Interviewer: The target is a ferritin family protein from a Syntrophomonadaceae bacterium, with this sequence: MGWSTLKFSGEEIIEIALQMEESGKLFYETALPLAESDKLKEMLAYLAKEEEKHYQTFLSLGEQLKYQVRPNESYAGEYEDYVKSLIDSHIFKLTEVEDLVKEIKKDRDIIRFAINFEKDSIAIFQEFRNASNKEGAEILEKLINEEKEHIKKISQFFHSM
The starting binder, an 88-residue minibinder and our first working design, is: SEEARRETLKKVLGVLRYIKENHRKKMSARLMARFSLVALNALYEVAFPEDKEEVEELADEILNMKELNKEVLFEIVLKIEEIVRRNQ

The predicted pose of the binder on its target:
Amino acid sequence: MGWSTLKFSGEEIIEIALQMEESGKLFYETALPLAESDKLKEMLAYLAKEEEKHYQTFLSLGEQLKYQVRPNESYAGEYEDYVKSLIDSHIFKLTEVEDLVKEIKKDRDIIRFAINFEKDSIAIFQEFRNASNKEGAEILEKLINEEKEHIKKISQFFHSM
Amino acid sequence: SEEARRETLKKVLGVLRYIKENHRKKMSARLMARFSLVALNALYEVAFPEDKEEVEELADEILNMKELNKEVLFEIVLKIEEIVRRNQ
Repeated sequence: MGWSTLKFSGEEIIEIALQMEESGKLFYETALPLAESDKLKEMLAYLAKEEEKHYQTFLSLGEQLKYQVRPNESYAGEYEDYVKSLIDSHIFKLTEVEDLVKEIKKDRDIIRFAINFEKDSIAIFQEFRNASNKEGAEILEKLINEEKEHIKKISQFFHSM
Repeated sequence: SEEARRETLKKVLGVLRYIKENHRKKMSARLMARFSLVALNALYEVAFPEDKEEVEELADEILNMKELNKEVLFEIVLKIEEIVRRNQ
């Protein structure tokens, strides 16, 4: 259908990242009052602050490094189609937050959604890293590692339930 | 399945709502266009046969827009929403 003719720009990649971080923050903030466990509430507050920190990092990256993400040189042919599919599926997820919150019935639901958000962020940030120069890639690698630490924390909480 | 179709239409409406709420402050015209094309591609897969041509025409309108314009894109978003409602 027409995906191949609307190429990514470096500014658009940063803008998508900002939307992802803001949607993640929104999820954690709206899920927080629905959580039953006080420890889960504390973790959600922490994760919301982490998403805000990542948002500020992407704002800074966009201002300082706006031409360092070069998706058209890194995404070609079959690989470009893969990256488009990955981003398109995440667009649906970031726009579903308010509906997703309505599906929360137990703390286990919050944990499942949180893990999925963190996993999706890692997958997309890895592809943004692939499109970045060395400086941008180092920043994205740091963010990817932080998202991995979030998954470990969420998973440890899940196993203590 | 009809359940999968309804879920897709709901997701499309979610994307359209997101655009309507965020386009002025948080979205570039290019991002509006991308989100609109994502909505159109999903809608195409589940739309009634009689509406598929209109879905394609809206997507082509975006793809052929020489300079992306938020006002024109917003009008297209409203047209997508109307097609979704006819398909529910």
The structures and binding outcomes discussed here are all computed, and no experiment has checked any of them.

If the binder carried Gly14→Gln, Val38→Lys, Val55→Tyr and Glu56→Tyr, would its binding to the target get stronger?

Designer: No, the prediction is that it would weaken instead, and by a lot. The model finds no reliable placement for this candidate, so there are no new contacts to read. In the working design, Val38 on the binder's second helix sits against the target's Asp88, Ile91 and Phe92. Lysine would bring a charge to a largely greasy patch, which may hurt. Glu56, on the third helix, rests on the target's Met1, while Gly14 and Val55 touch little. The mutations came together, so none can be blamed alone, and all are dropped.

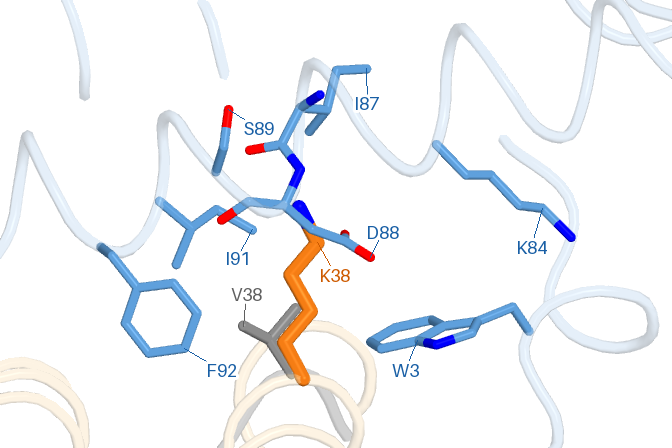
Val38→Lys beside target residues Asp88, Ile91 and Phe92, with the old side chain gray, the new one orange and the target's residues blue, laid onto the earlier design's pose. Each close-up shows one of several predicted models, with close polar atoms joined by dashes; the text follows the consensus of the predictions, so the two can differ.

Interviewer: Is the combination of Tyr18→Gly, Arg34→Met, Leu37→Phe and Leu63→Ile likely to strengthen binding?

Designer: No, it probably weakens it, again by a large margin. Here too the model can't settle on how the partners fit. Tyr18, on the first helix, hydrogen-bonds to the target's Gln19 and lies against Leu94 and Thr95. Glycine has no side chain to do any of that, a plausible part of the loss. Arg34 pairs with the target's Glu12, and Leu37 touches its Leu6, but their separate effects can't be told apart. The working design stays as it was.

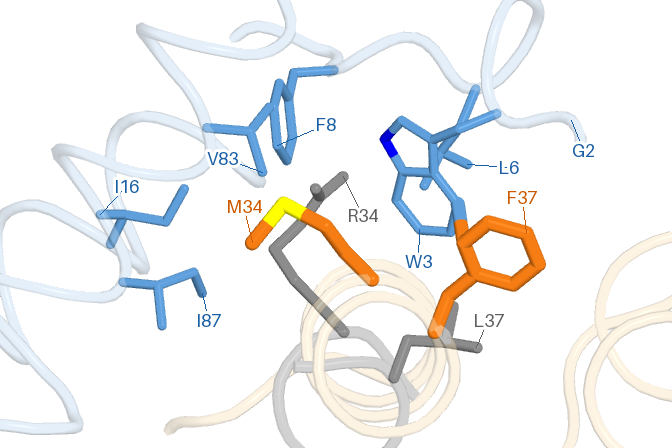
Arg34→Met and Leu37→Phe on the binder's second helix, near target residues Trp3, Leu6 and Ile16.

Interviewer: What is the expected binding outcome of Met27→Lys with Leu37→Val?

Designer: Probably much diminished binding, and once more without a trustworthy pose. Leu37 sits on the second helix against the target's Leu6. Valine is also greasy but smaller, so it may fill that spot less well. Met27, in the loop between the first two helices, only grazes the target's Gln19. The pair was tested together, so the blame can't be divided, and neither mutation is kept.

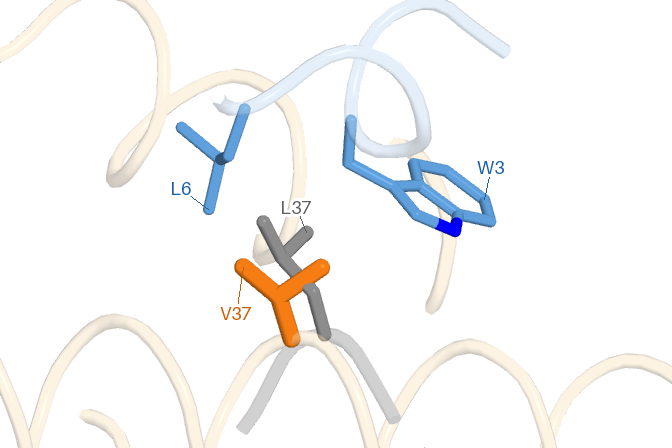
Leu37→Val near target residues Trp3 and Leu6.

Interviewer: Would it be possible to say how binding shifts, if at all, with Arg34→Leu alone?

Designer: It shifts upward in the prediction, a plain improvement. Arg34's side chain had hydrogen-bonded to the backbone of the target's Leu6 and Lys7 and formed a salt bridge with Glu12. Leu34 gives all that up and lies against Leu6, Ile16 and Ile91 instead. A likely reason is that a greasy side chain suits these greasy neighbors. Nearby, the binder's Arg30 turns from Glu12 to pair with the target's Glu11 and Glu15. Leu34 joins the working design.

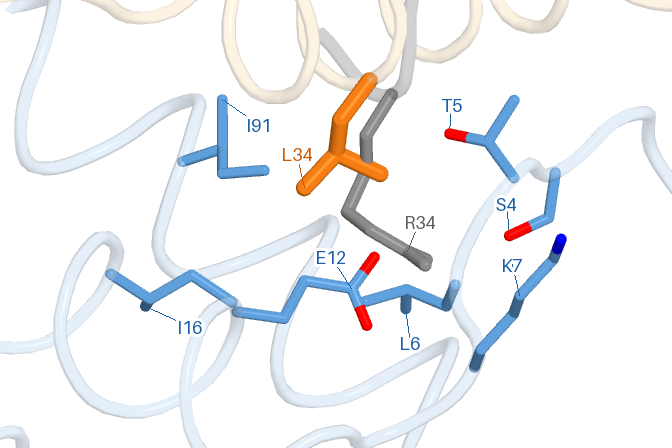
Arg34→Leu among target residues Leu6, Glu12, Ile16 and Ile91.

Interviewer: With Leu34 in place, if the binder also carried Gly14→Asn and Asp60→Asn, would its binding get stronger?

Designer: Yes, it is predicted to get stronger, again plainly. Gly14, on the first helix, made only slight contact with the target's Thr95. Asn14 rests against Thr95 and hydrogen-bonds to Asp99. A polar side chain reaching a polar neighbor is a reasonable explanation, though not a proven one. Position 60, on the third helix, has no steady target contact before or after, yet its share can't be ruled out. Both mutations are carried forward.

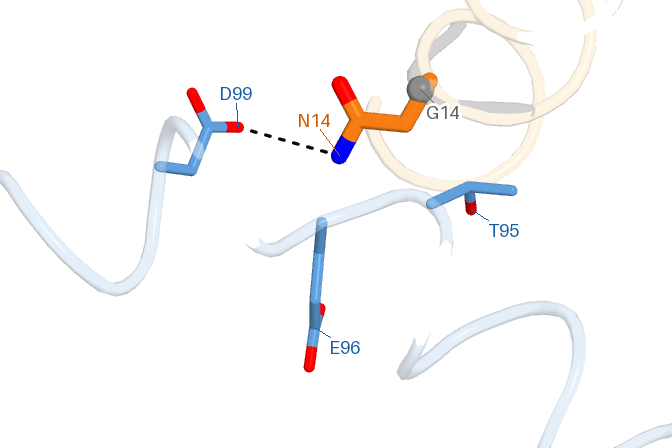
Gly14→Asn near target residues Thr95, Glu96 and Asp99.

Interviewer: Is adding Lys20→Arg, Asn22→Arg, Glu56→Ala and Leu63→Gln likely to strengthen binding?

Designer: Yes, likely, by another plain step. On the third helix, Gln63 stays against the target's Trp3, as Leu63 did, and its side chain gains a hydrogen bond to the backbone of Ser4. That added polar contact may help. Ala56 still touches Trp3, and the binder's Asn60 now hydrogen-bonds to Trp3, although Leu40 and Val55 lose their contact with it. On the first helix, Arg20 reaches nothing and Arg22 only skims Gln19 and Leu26. The gain belongs to the set, and the whole set enters the working design.

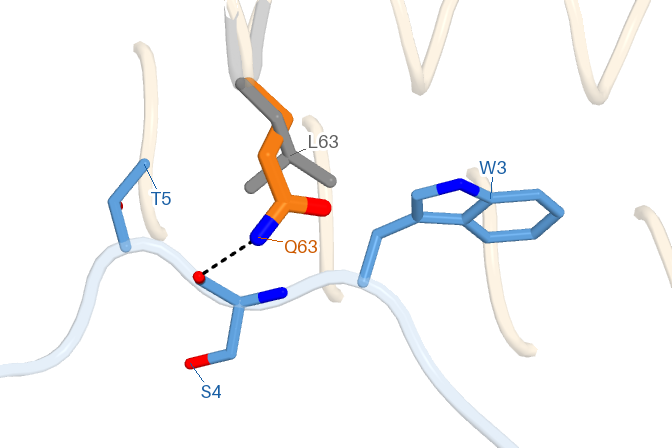
Leu63→Gln near target residues Trp3, Ser4 and Thr5.

Interviewer: What is the expected binding outcome of Tyr18→Arg, Lys26→Tyr, Val38→Ile and Asn41→Ile?

Designer: Probably greatly diminished binding, with no dependable pose. Tyr18 still holds the target's Gln19 and Thr95 in the working design. Asn41, on the second helix, lies against Gly2 and Trp3, and its side chain hydrogen-bonds to Trp3's backbone. Isoleucine can't make that side-chain bond, which may contribute. Lys26, in the loop, pairs with the target's Glu22, and Val38 rests on Ile91 and Phe92. The candidate can't say which change matters most, and none is kept.

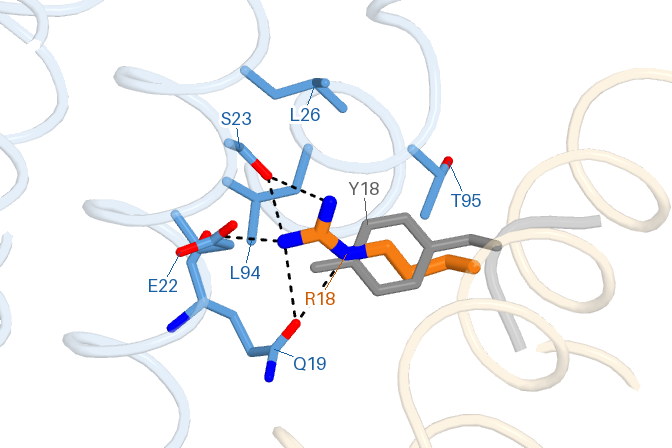
Tyr18→Arg near target residues Gln19, Glu22, Leu94 and Thr95.

Interviewer: How does binding shift, if at all, with the Glu21→Gln and Lys26→Arg variant?

Designer: It doesn't shift noticeably, according to the prediction. On the first helix, Glu21 sits near the target's Glu98, like charge facing like charge, and Gln21 hydrogen-bonds to it instead. Arg26 keeps Lys26's backbone hydrogen bond to Gln19 and its salt bridge with Glu22, then adds a salt bridge with Glu52 and contact with the target's Tyr55. The contacts look richer, and they don't explain why the result is flat. The working design keeps Glu21 and Lys26.

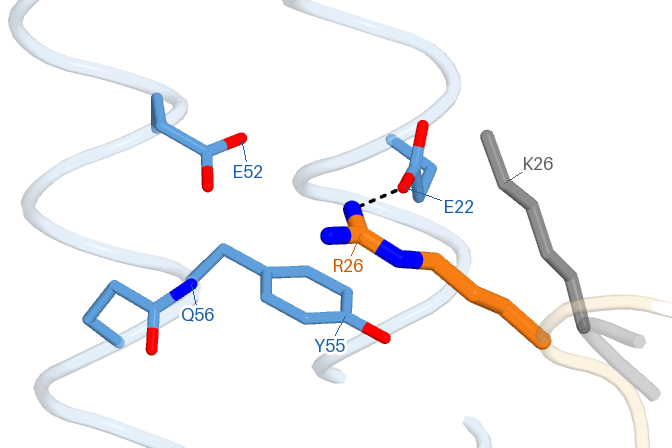
Lys26→Arg near target residues Glu22, Glu52 and Tyr55.

Interviewer: If the binder carried Tyr18→Ile, Ala33→Ile, Asn41→Arg and Tyr44→Trp, would its binding get stronger?

Designer: No, the model expects it to weaken instead, and severely. Ile18 keeps Thr95 but loses Gln19, perhaps because it has no polar group to offer. The second helix actually gains: Ile33 meets the target's Thr5, Arg41 adds a salt bridge with Asp88, and Trp44 touches Met1 as well as Trp3. Elsewhere, the binder's Arg17 loses its salt bridge with Asp99, and Phe35 its contact with Thr95. The mixture hides each mutation's effect, and all are discarded.

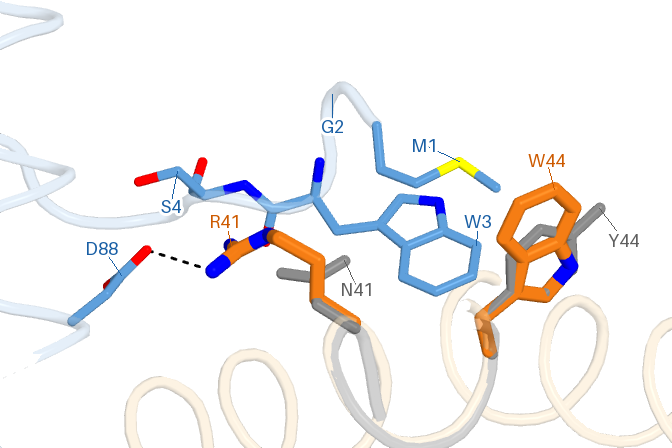
Asn41→Arg and Tyr44→Trp near target residues Met1, Gly2, Trp3 and Asp88.

Interviewer: Is Tyr18→Val, on its own, likely to strengthen binding?

Designer: No, it probably weakens it, by a large margin. Val18 still touches Thr95, but the hydrogen bond and contact with the target's Gln19 are gone. Valine is smaller and has no polar group, which fits the loss. The binder's Arg22 moves in to hydrogen-bond with Gln19 and lie against Glu22, evidently without making up for it. As a single change, this one does isolate position 18. Tyr18 stays.

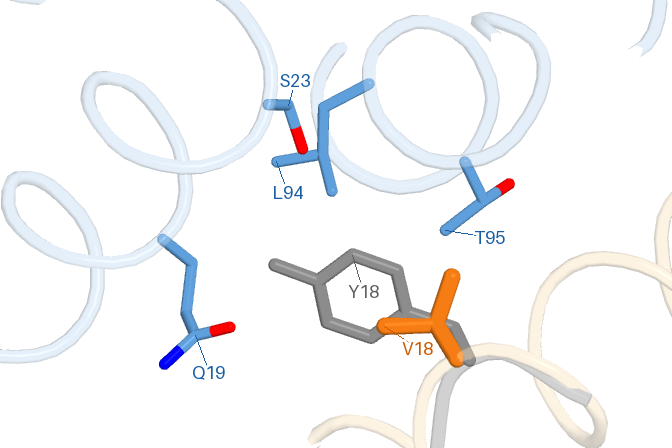
Tyr18→Val near target residues Gln19, Leu94 and Thr95.

Interviewer: What is the expected binding outcome of Phe35→Arg?

Designer: Probably much diminished binding. Phe35, on the second helix, lies against the target's Ile91 and Thr95. Arg35 keeps Ile91 and hydrogen-bonds to Gln19, but loses Thr95. Lys26 also lets go of Gln19 and Glu22, and Asn14 of Thr95. Putting a charge where an aromatic ring sat beside Ile91 is the likeliest problem. Phe35 remains in the working design.

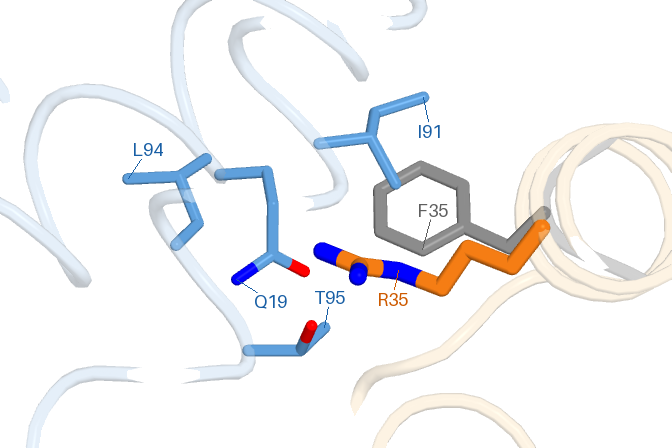
Phe35→Arg near target residues Gln19, Ile91 and Thr95.

Interviewer: How does binding shift, if at all, with Arg30→Asn?

Designer: It shifts sharply downward in the prediction. Arg30, on the second helix, forms salt bridges with the target's Glu11 and Glu15 and also lies along Glu12. Asn30 has no charge and only brushes past Thr5, Glu12 and Glu15. Losing a positive charge among acidic residues is a sensible explanation. A new salt bridge between the binder's Arg22 and the target's Glu22 doesn't rescue it. Arg30 stays.

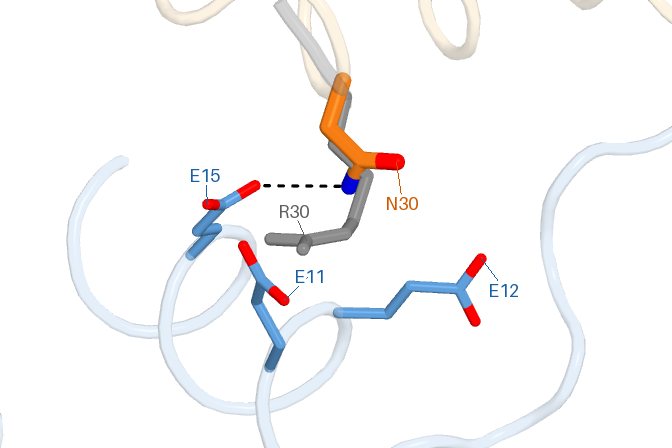
Arg30→Asn near target residues Glu11, Glu12 and Glu15.

Interviewer: If the binder carried Lys11→Tyr, would its binding get stronger?

Designer: No, it is predicted to weaken instead, by a wide margin. Lys11, on the first helix, rests on the target's Phe92. With Tyr11 the whole binder settles differently: Tyr11 lies on Lys84 and Ile87, Val15 trades Phe92 for Ile87, and Asn14 loses both Thr95 and Asp99. The bulkier aromatic side chain may not fit the original arrangement, but the contacts don't settle why the new one scores so poorly. Lys11 is retained.

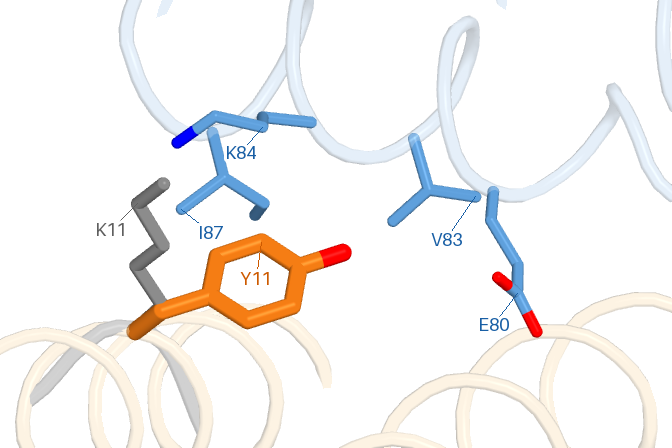
Lys11→Tyr near target residues Lys84 and Ile87, with the old binder laid onto the new pose.

Interviewer: Is Lys26→Gly likely to strengthen binding?

Designer: No, it's probably neutral. Lys26's backbone hydrogen bond to the target's Gln19 and its salt bridge with Glu22 both vanish, and Gly26 makes no steady contact. These contacts seem to add little to the predicted binding, perhaps because they sit in a loop at the edge. With nothing gained, the working design keeps Lys26.

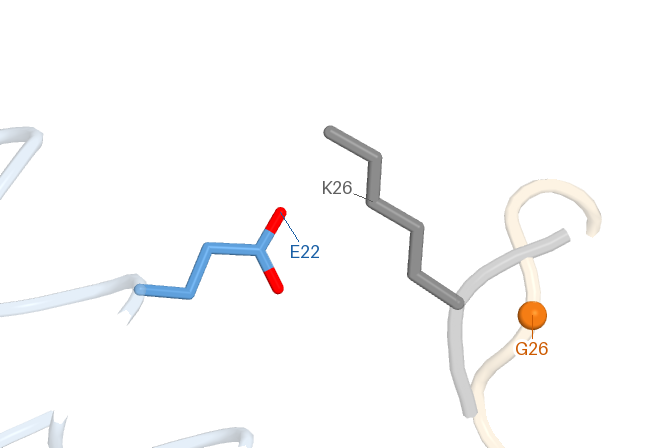
Lys26→Gly near target residue Glu22.

Interviewer: And what is the expected binding outcome of Glu21→Pro with Asn69→Asp?

Designer: Probably strongly diminished binding. Pro21 does remove the like charge facing the target's Glu98, but Arg17 loses its salt bridge with Asp99. Proline tends to disrupt helices, and position 21 lies in the first one, so that is the likelier cause. Position 69, in a loop, touches nothing before or after, though the pairing leaves some doubt. Neither mutation is adopted.

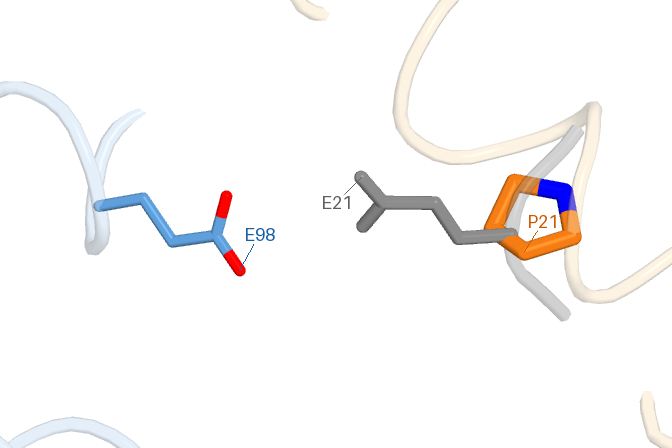
Glu21→Pro near target residue Glu98.

Interviewer: So which design finishes best?

Designer: The working design as it stood after Leu63→Gln and its companions. It differs from the start by Gly14→Asn, Lys20→Arg, Asn22→Arg, Arg34→Leu, Glu56→Ala, Asp60→Asn and Leu63→Gln, and its predicted binding is far better than the starting binder's. Its sequence is: SEEARRETLKKVLNVLRYIRERHRKKMSARLMALFSLVALNALYEVAFPEDKEEVAELANEIQNMKELNKEVLFEIVLKIEEIVRRNQ

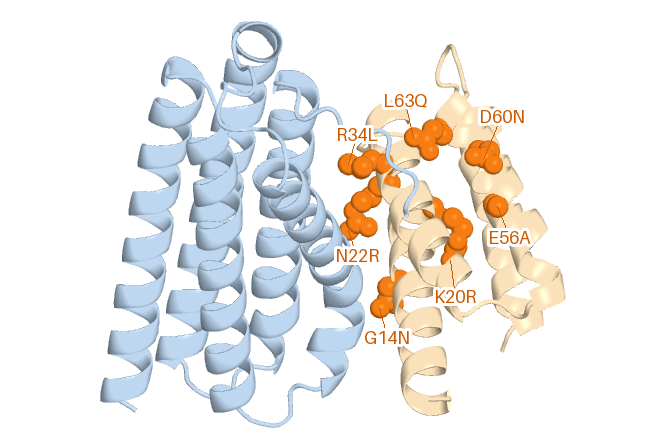
The whole final complex, with the target pale blue, the binder pale orange and the side chains that differ from the start shown as orange spheres.

Interviewer: What does this target want from a binder?

Designer: The predictions favor a greasy center with polar and charged partners around it. The clearest lessons come from single mutations. Position 18 wants tyrosine, which can both touch Thr95 and hydrogen-bond to Gln19; valine fails alone, and glycine, arginine and isoleucine all sit in losing groups. Position 35 favors phenylalanine over arginine beside Ile91. Position 34 favors leucine over arginine near Leu6 and Ile91. Position 30 needs arginine's positive charge facing Glu11 and Glu15, and position 11 favors lysine over tyrosine.

Other lessons are less certain, because mutations came together. Leu37 and Val38 are best left alone, since every replacement sits in a losing group, and so is Asn41 beside Trp3. Asn14, Asn60 and Gln63 suggest that polar side chains suit Asp99, Trp3 and the backbone of Ser4. Position 26 looks forgiving: glycine is neutral alone and arginine neutral in a pair, though tyrosine appears in a losing group. At position 21, glutamine seems tolerable and proline is best avoided. Above all, the predictions advise against putting charge into the greasy center or stripping it from Arg30.